The target was a bacterial protein containing an L,D-transpeptidase catalytic domain. Its binding site combined a helical face, where hydrophobic side chains lay beside acidic ones, with a neighbouring loop rich in nonpolar residues.

Target sequence: MADRVVVRKSERQLLLMRGDQVLRTFSVALGLSPTGHKRQEGDFRTPEGNYRLSGRNPNSDFFLAIQVDYPRPGDERRASAEGVPPGGLIMIHGQPNRPSRPLEYYQKRDWTNGCIAVSNADMVDIWLMTPDNTPIQILP

Starting minibinder, 66 residues: MKYTDEEFVKAYKNPKKSKEFLSKRAKKDKEFFEITLWYLFVLKRKLSKEEFDKLFAEFMEIYNNN

Predicted structure:
Amino acid sequence: MADRVVVRKSERQLLLMRGDQVLRTFSVALGLSPTGHKRQEGDFRTPEGNYRLSGRNPNSDFFLAIQVDYPRPGDERRASAEGVPPGGLIMIHGQPNRPSRPLEYYQKRDWTNGCIAVSNADMVDIWLMTPDNTPIQILP
Amino acid sequence: MKYTDEEFVKAYKNPKKSKEFLSKRAKKDKEFFEITLWYLFVLKRKLSKEEFDKLFAEFMEIYNNN
């Protein structure tokens, strides 16, 4: 079982960790604007910072989904000060159940609205290896 | 529900038969779904990539027809 998740956005990697040991490394797809922290709903950015895995949906339109708890209070305060909605519903999830492209397309490029996508087989590993409330650090 | 080692080994040894085994069990309850995910996790490490990809595609067909 992992005790934390690390996402490296620049490398398109998700790491399952136990202490300093890397248990697994997966390739990810990010939001269509992959650089920078998410600032508002609809910006297609994937959040950066320290979050927790907060919920699970085994019946997602993207196979299995695990919720990241974006926005946190700091994200909400920043968005409010800027007069914009912060967005939400940021998930780690699989690929579309009804894909419009070959499956390889979803593995080779960013395609989400800000979520962190993996192959469906990798999502099974993540689902089984992450306890509820596992910390997740999302790095640039 | 519990699943015997023999049922798992039988499905493992015959990837073409594993769809039938999984479909008979996959819709019954949430516990069976979790056990099926654990078998896929194990088989991913034991089967060739080609065998596993075929098995996983069959599982995804069952999943999507719910």

The target's helical face ran from N120 to M129, and its loop carried P58, F63 and L64. The starting binder met them with helices 3 and 4. All structures and binding outcomes here were predicted by computation, not measured in experiments. Each mutant was made from the running best, initially the starting design.

F41V with M60H made predicted binding weaker. Binder F41, on helix 3, had rested against target D125, L128 and M129, while M60, on helix 4, had touched target F63 and N120. The mutant could not be placed reliably on the target. Valine may have been too short to cover the same surface as phenylalanine, but the effects of the two mutations could not be separated.

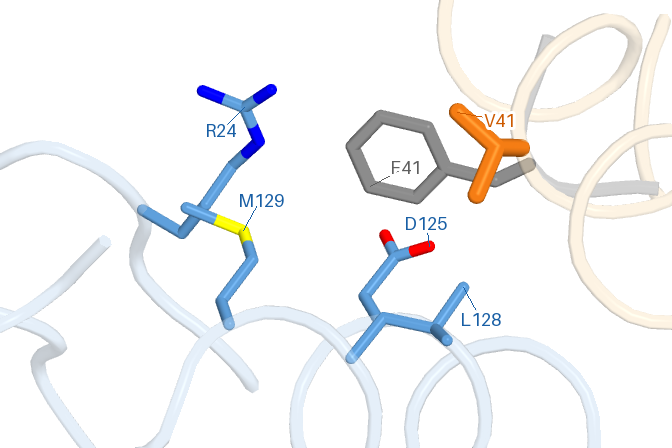
F41V laid onto the earlier pose beside target R24, D125, L128 and M129, with the old side chain gray, the new one orange and target residues blue. In every panel, a dashed line is a polar contact in that particular model; only those that persist from model to model count as bonds in the text.

For F59K, predicted affinity was lower than for the running best. Binder F59, on helix 4, had leaned against target F63, and the lysine mutant had no dependable binding geometry. A flexible, charged side chain was probably a poor substitute beside that aromatic ring.

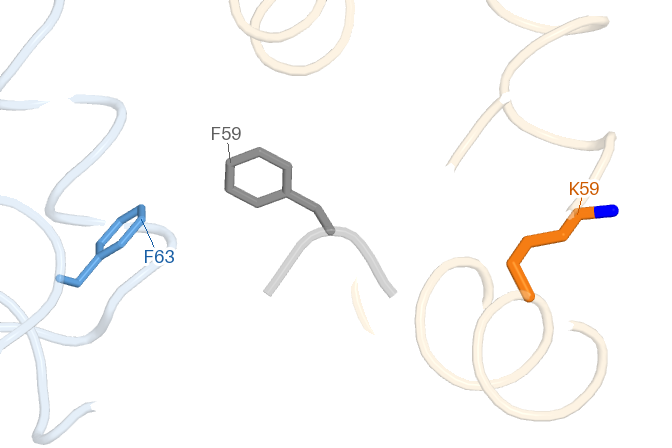
F59K laid onto the earlier pose beside target F63.

F52V rendered the modelled binder less sticky toward the target. Binder F52, on helix 4, had covered target A121, and the mutant's placement was uncertain. Alanine offers only a methyl group, so reaching it may have required a longer side chain than valine.

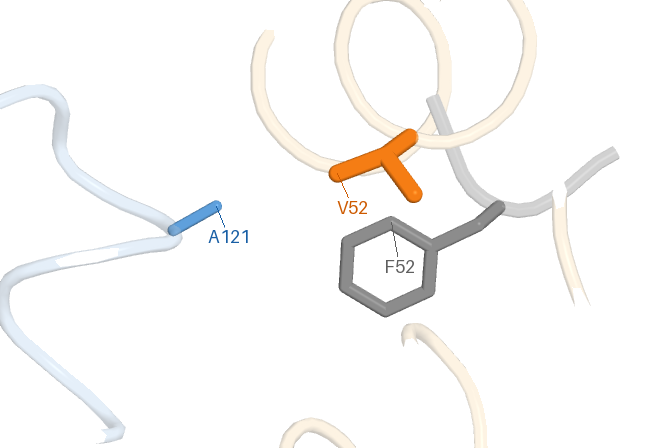
F52V beside target A121.

The binder with F59I was expected to bind less avidly than the running best. Isoleucine kept the position facing target F63 hydrophobic, yet no trustworthy complex emerged. Together with the lysine result, this suggested that the flat ring of binder F59 mattered beyond its nonpolar character.

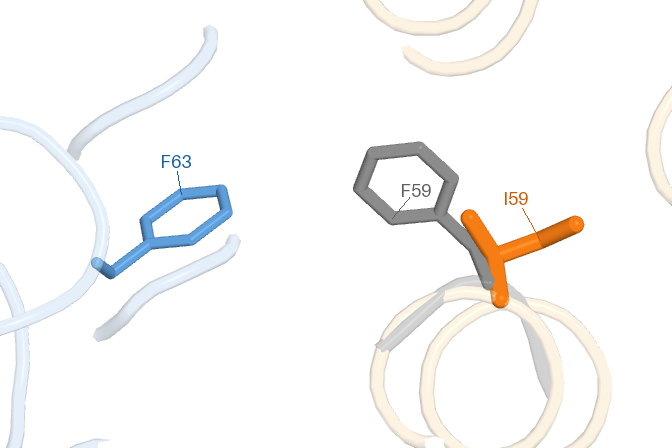
F59I beside target F63.

M60S against the running best gave a large predicted advantage to the mutant. Methionine had touched target F63 and N120, whereas serine made no lasting target contact. Binder F56 also lost its contact with target V124, and binder Y63 its hydrogen bond to the backbone of target P58. These losses did not explain the gain, although a smaller residue may have let helix 4 settle more comfortably. M60S was carried forward.

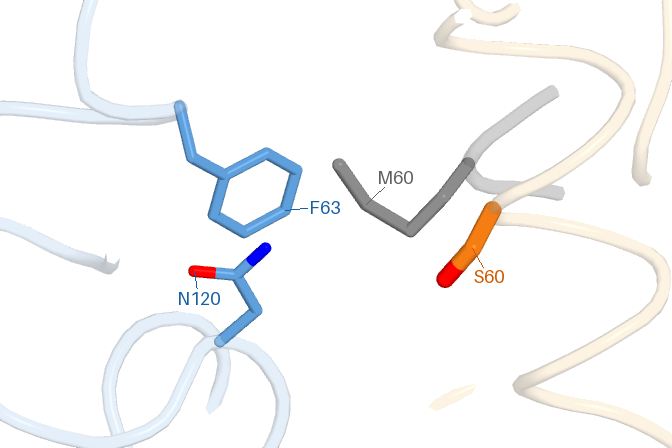
M60S beside target F63 and N120.

Judged against the new running best, the F41S mutant's predicted hold was far looser. The binder's ring had spanned target D125, L128 and M129, and with serine no convincing pose was found. This single mutation suggested that the target helix needed broad nonpolar cover here, consistent with the earlier pair containing F41V.

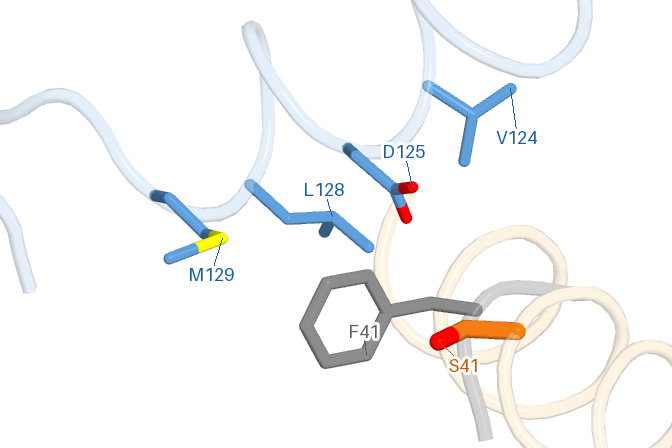
F41S beside target V124, D125, L128 and M129.

F33I with W38Q, both on helix 3, left predicted binding about the same. Binder F33 had contacted target L64, while isoleucine met target P58 instead. Glutamine retained the tryptophan's contact with target L128. Binder E34 gained a hydrogen bond to target W127, and binder Y63 exchanged its hydrogen bond to the target F63 backbone for packing and a hydrogen bond with target N97. The rearrangement appeared to be an even trade, and neither mutation was kept.

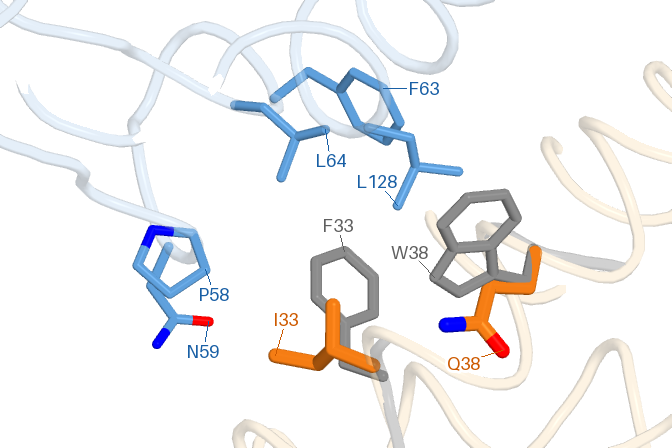
F33I and W38Q beside target P58, N59, F63, L64 and L128.

For K44F, computed affinity was far lower than for the running best. Binder K44, on helix 3, had formed salt bridges with target D122 and D125, and the mutant had no well-defined bound position. Phenylalanine cannot pair with carboxylates, so the likely cost was losing a positive charge opposite this acidic patch.

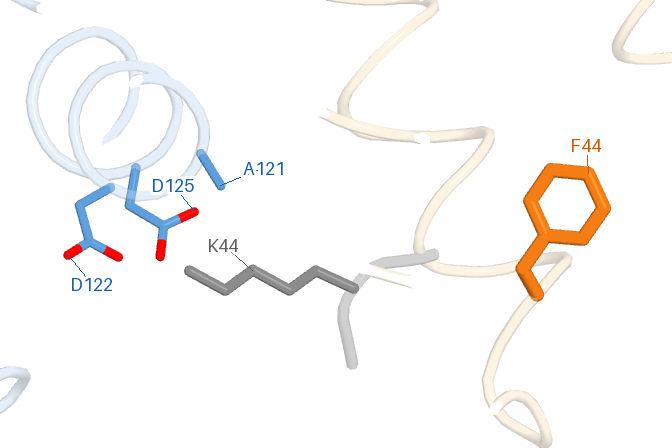
K44F laid onto the earlier pose beside target A121, D122 and D125.

F33Y with W38V rendered the binder far less sticky in the prediction. The original residues had contacted target L64 and L128, respectively, and the new contacts could not be assigned with confidence. Since the isoleucine and glutamine pair had been tolerated, neither original ring seemed indispensable. Tyrosine's hydroxyl may have fitted poorly, or the short, β-branched valine may have suited helix 3 badly.

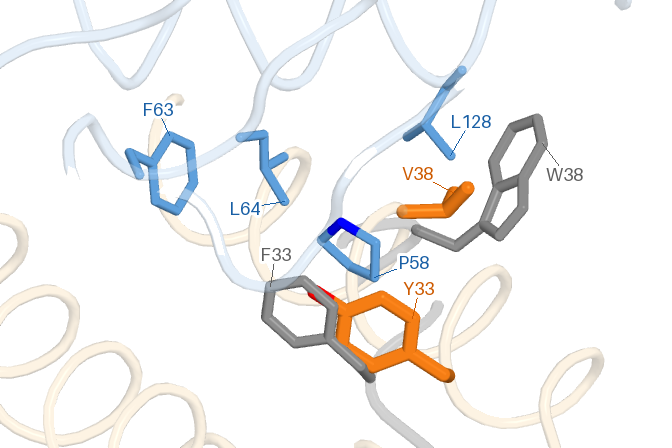
F33Y and W38V beside target P58, F63, L64 and L128.

The binder with E34K and F56W was expected to bind far less avidly than the running best. Binder E34, on helix 3, had only grazed target W127, while F56, on helix 4, had sat against target N120 and A121. The mutant complex was uncertain. Tryptophan may have crowded the target helix, but the charge reversal at binder position 34 could also have contributed.

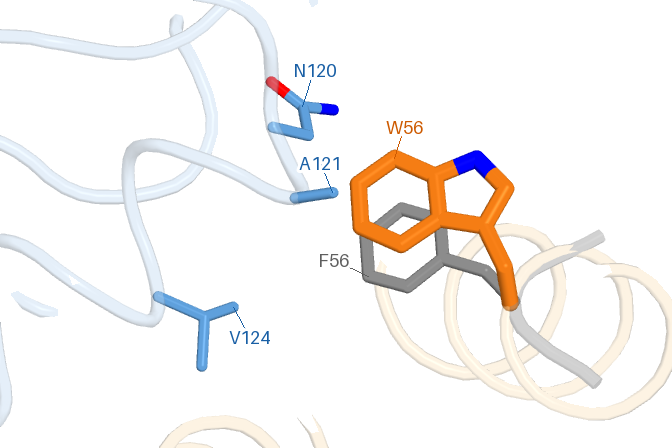
F56W laid onto the earlier pose beside target N120, A121 and V124.

F33T with W38Q against the running best was a predicted tie. Threonine gave up the contact with target L64 and found no steady replacement, while glutamine still lay against target L128. Binder Y63 again traded its hydrogen bond to the target F63 backbone for packing and hydrogen bonding with target N97. Direct contact from binder position 33 thus seemed dispensable in this setting. The pair was not kept.

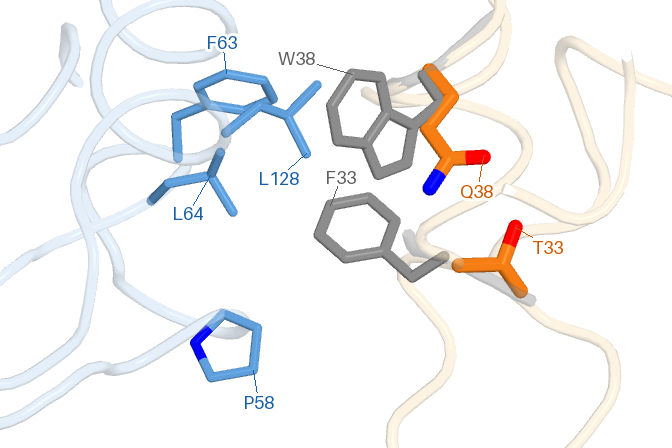
F33T and W38Q beside target P58, F63, L64 and L128.

Judged against the running best, the mutant with R25F and F33M had a firmer predicted hold. Binder R25, on helix 2, had made no persistent target contact, but phenylalanine reached target F63 and L64. Methionine at binder position 33 met target P58 instead of L64, and binder Y63 made the same switch to target N97. Fuller nonpolar cover of the target loop was a plausible reason for the gain, although neither mutation was tested alone. Both were carried forward alongside M60S.

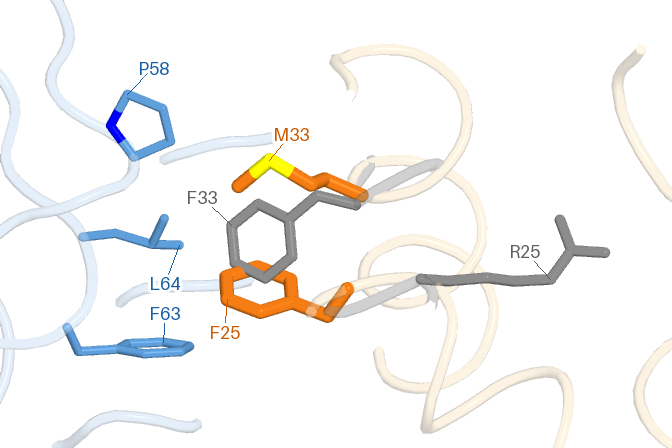
R25F and F33M beside target P58, F63 and L64.

F25Y with F56I made predicted binding far weaker. Binder F25 had nestled against target F63 and L64, and binder F56 against target N120 and A121. No reliable arrangement was found for the mutant. A hydroxyl could have been costly to bury against the nonpolar loop, and isoleucine could have fitted the target helix less well than a ring. Either or both might have been responsible.

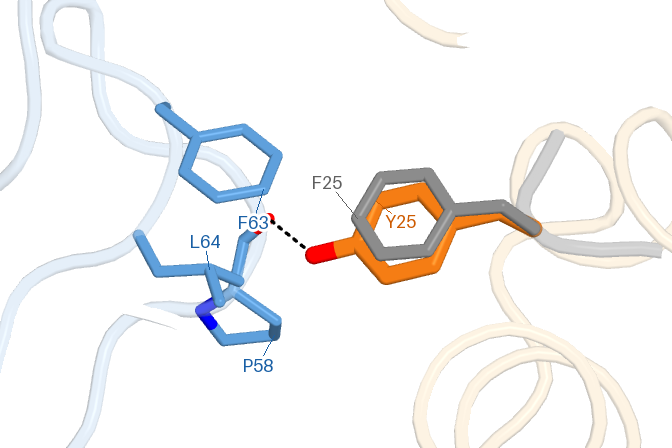
F25Y beside target P58, F63 and L64.

For M33K with W38Q, predicted affinity was similar to that of the running best. Lysine preserved the contact with target P58 and added a hydrogen bond to target N59, while glutamine stayed against target L128. Binder K30 also reached target P58, binder E34 hydrogen-bonded to target W127, and binder R45 no longer sat near the like-charged target R24. These changes brought no net benefit, perhaps because exposed hydrogen bonds largely replace bonds to water. The running best was unchanged.

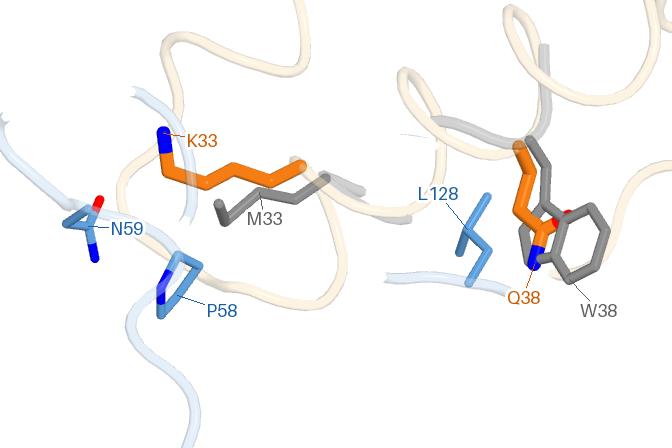
M33K and W38Q beside target P58, N59 and L128.

E20K rendered the modelled binder no more or less sticky toward the target. Neither glutamate nor lysine at this helix 2 position made sustained target contact, which probably explained why reversing the charge mattered so little. The mutation was not retained.

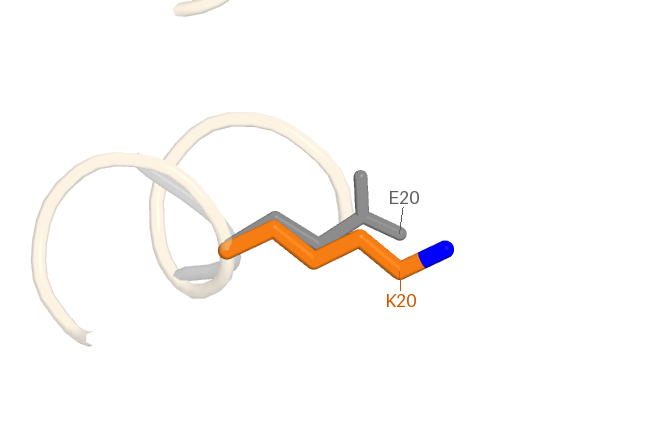
E20K, with no target residue close enough to be drawn.

The binder with K28N and W38E was expected to bind far less avidly than the running best. Binder position 28, in a loop, had no stable target contact before or after. Glutamate only brushed target L128, where tryptophan had packed, and the binder shifted on the target. Given the tolerance for glutamine, a negative charge beside this leucine was a plausible cause, though an indirect effect of K28N could not be excluded.

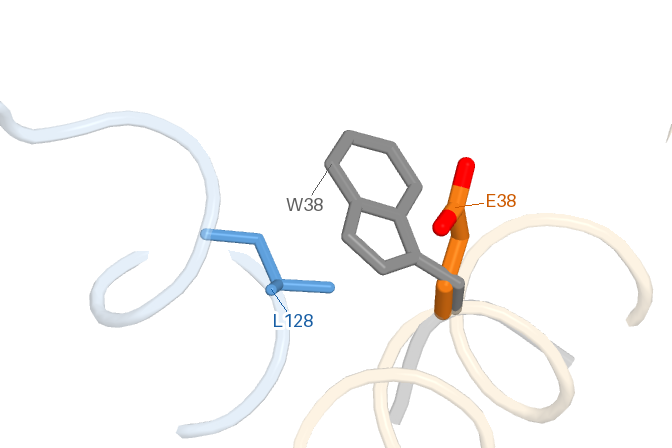
W38E beside target L128.

L37E against the running best left a large predicted advantage with the running best. Binder L37, on helix 3, had sat among target L64, V124, W127 and L128, linking the loop and helical parts of the site. The mutant could not be positioned with confidence. Burying a carboxylate among these hydrophobic residues would probably have stripped away its water without supplying a charged partner.

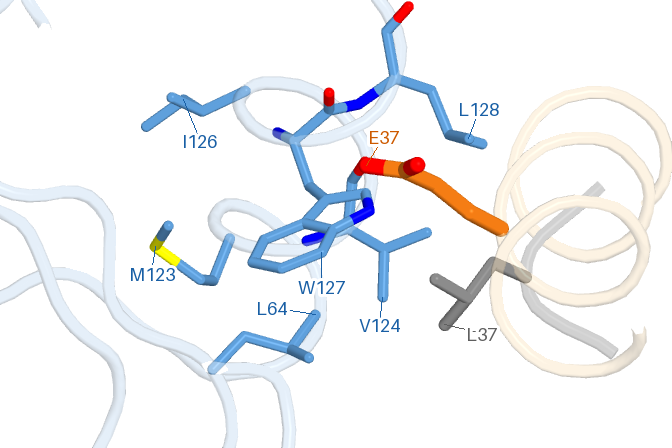
L37E laid onto the earlier pose beside target L64, M123, V124, I126, W127 and L128.

The best design overall carried R25F, F33M and M60S. Its predicted binding was far better than that of the starting design, and its interface was modelled with confidence.

Final sequence: MKYTDEEFVKAYKNPKKSKEFLSKFAKKDKEFMEITLWYLFVLKRKLSKEEFDKLFAEFSEIYNNN

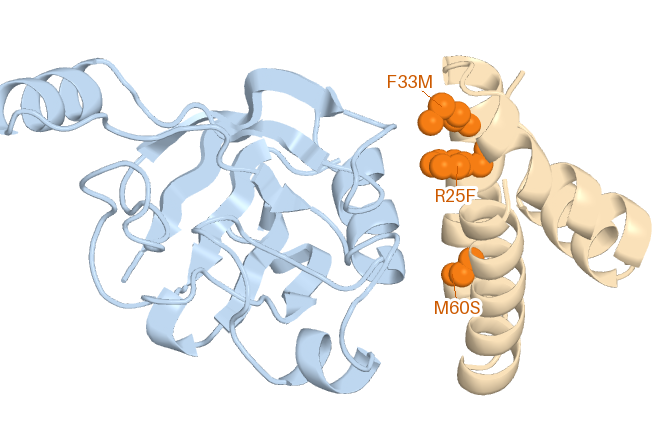
The whole final complex, with the target pale blue, the binder pale orange and the side chains of R25F, F33M and M60S as orange spheres.

Against the target helix, the predictions favored a hydrophobic centre with a positive charge beside it. Single mutations supported keeping binder L37 against target V124, W127 and L128, binder F41 over target L128 and M129, and binder K44 opposite target D122 and D125. Phenylalanine was also preferred to valine at binder position 52 in the starting design. The case for binder F56 against target N120 and A121 rested only on paired mutations.

Against the target loop, the predictions favored aromatic cover, with binder F25, F59 and Y63 gathered around target F63, and a small serine rather than methionine at binder position 60. Binder position 33 accepted varied side chains, and position 38 accepted tryptophan or glutamine. The changes to avoid were a negative charge at binder position 37, a small residue at 41, loss of the positive charge at 44 and loss of the ring at 59. With less certainty, the predictions also disfavored tyrosine at binder positions 25 and 33, and valine or glutamate at 38.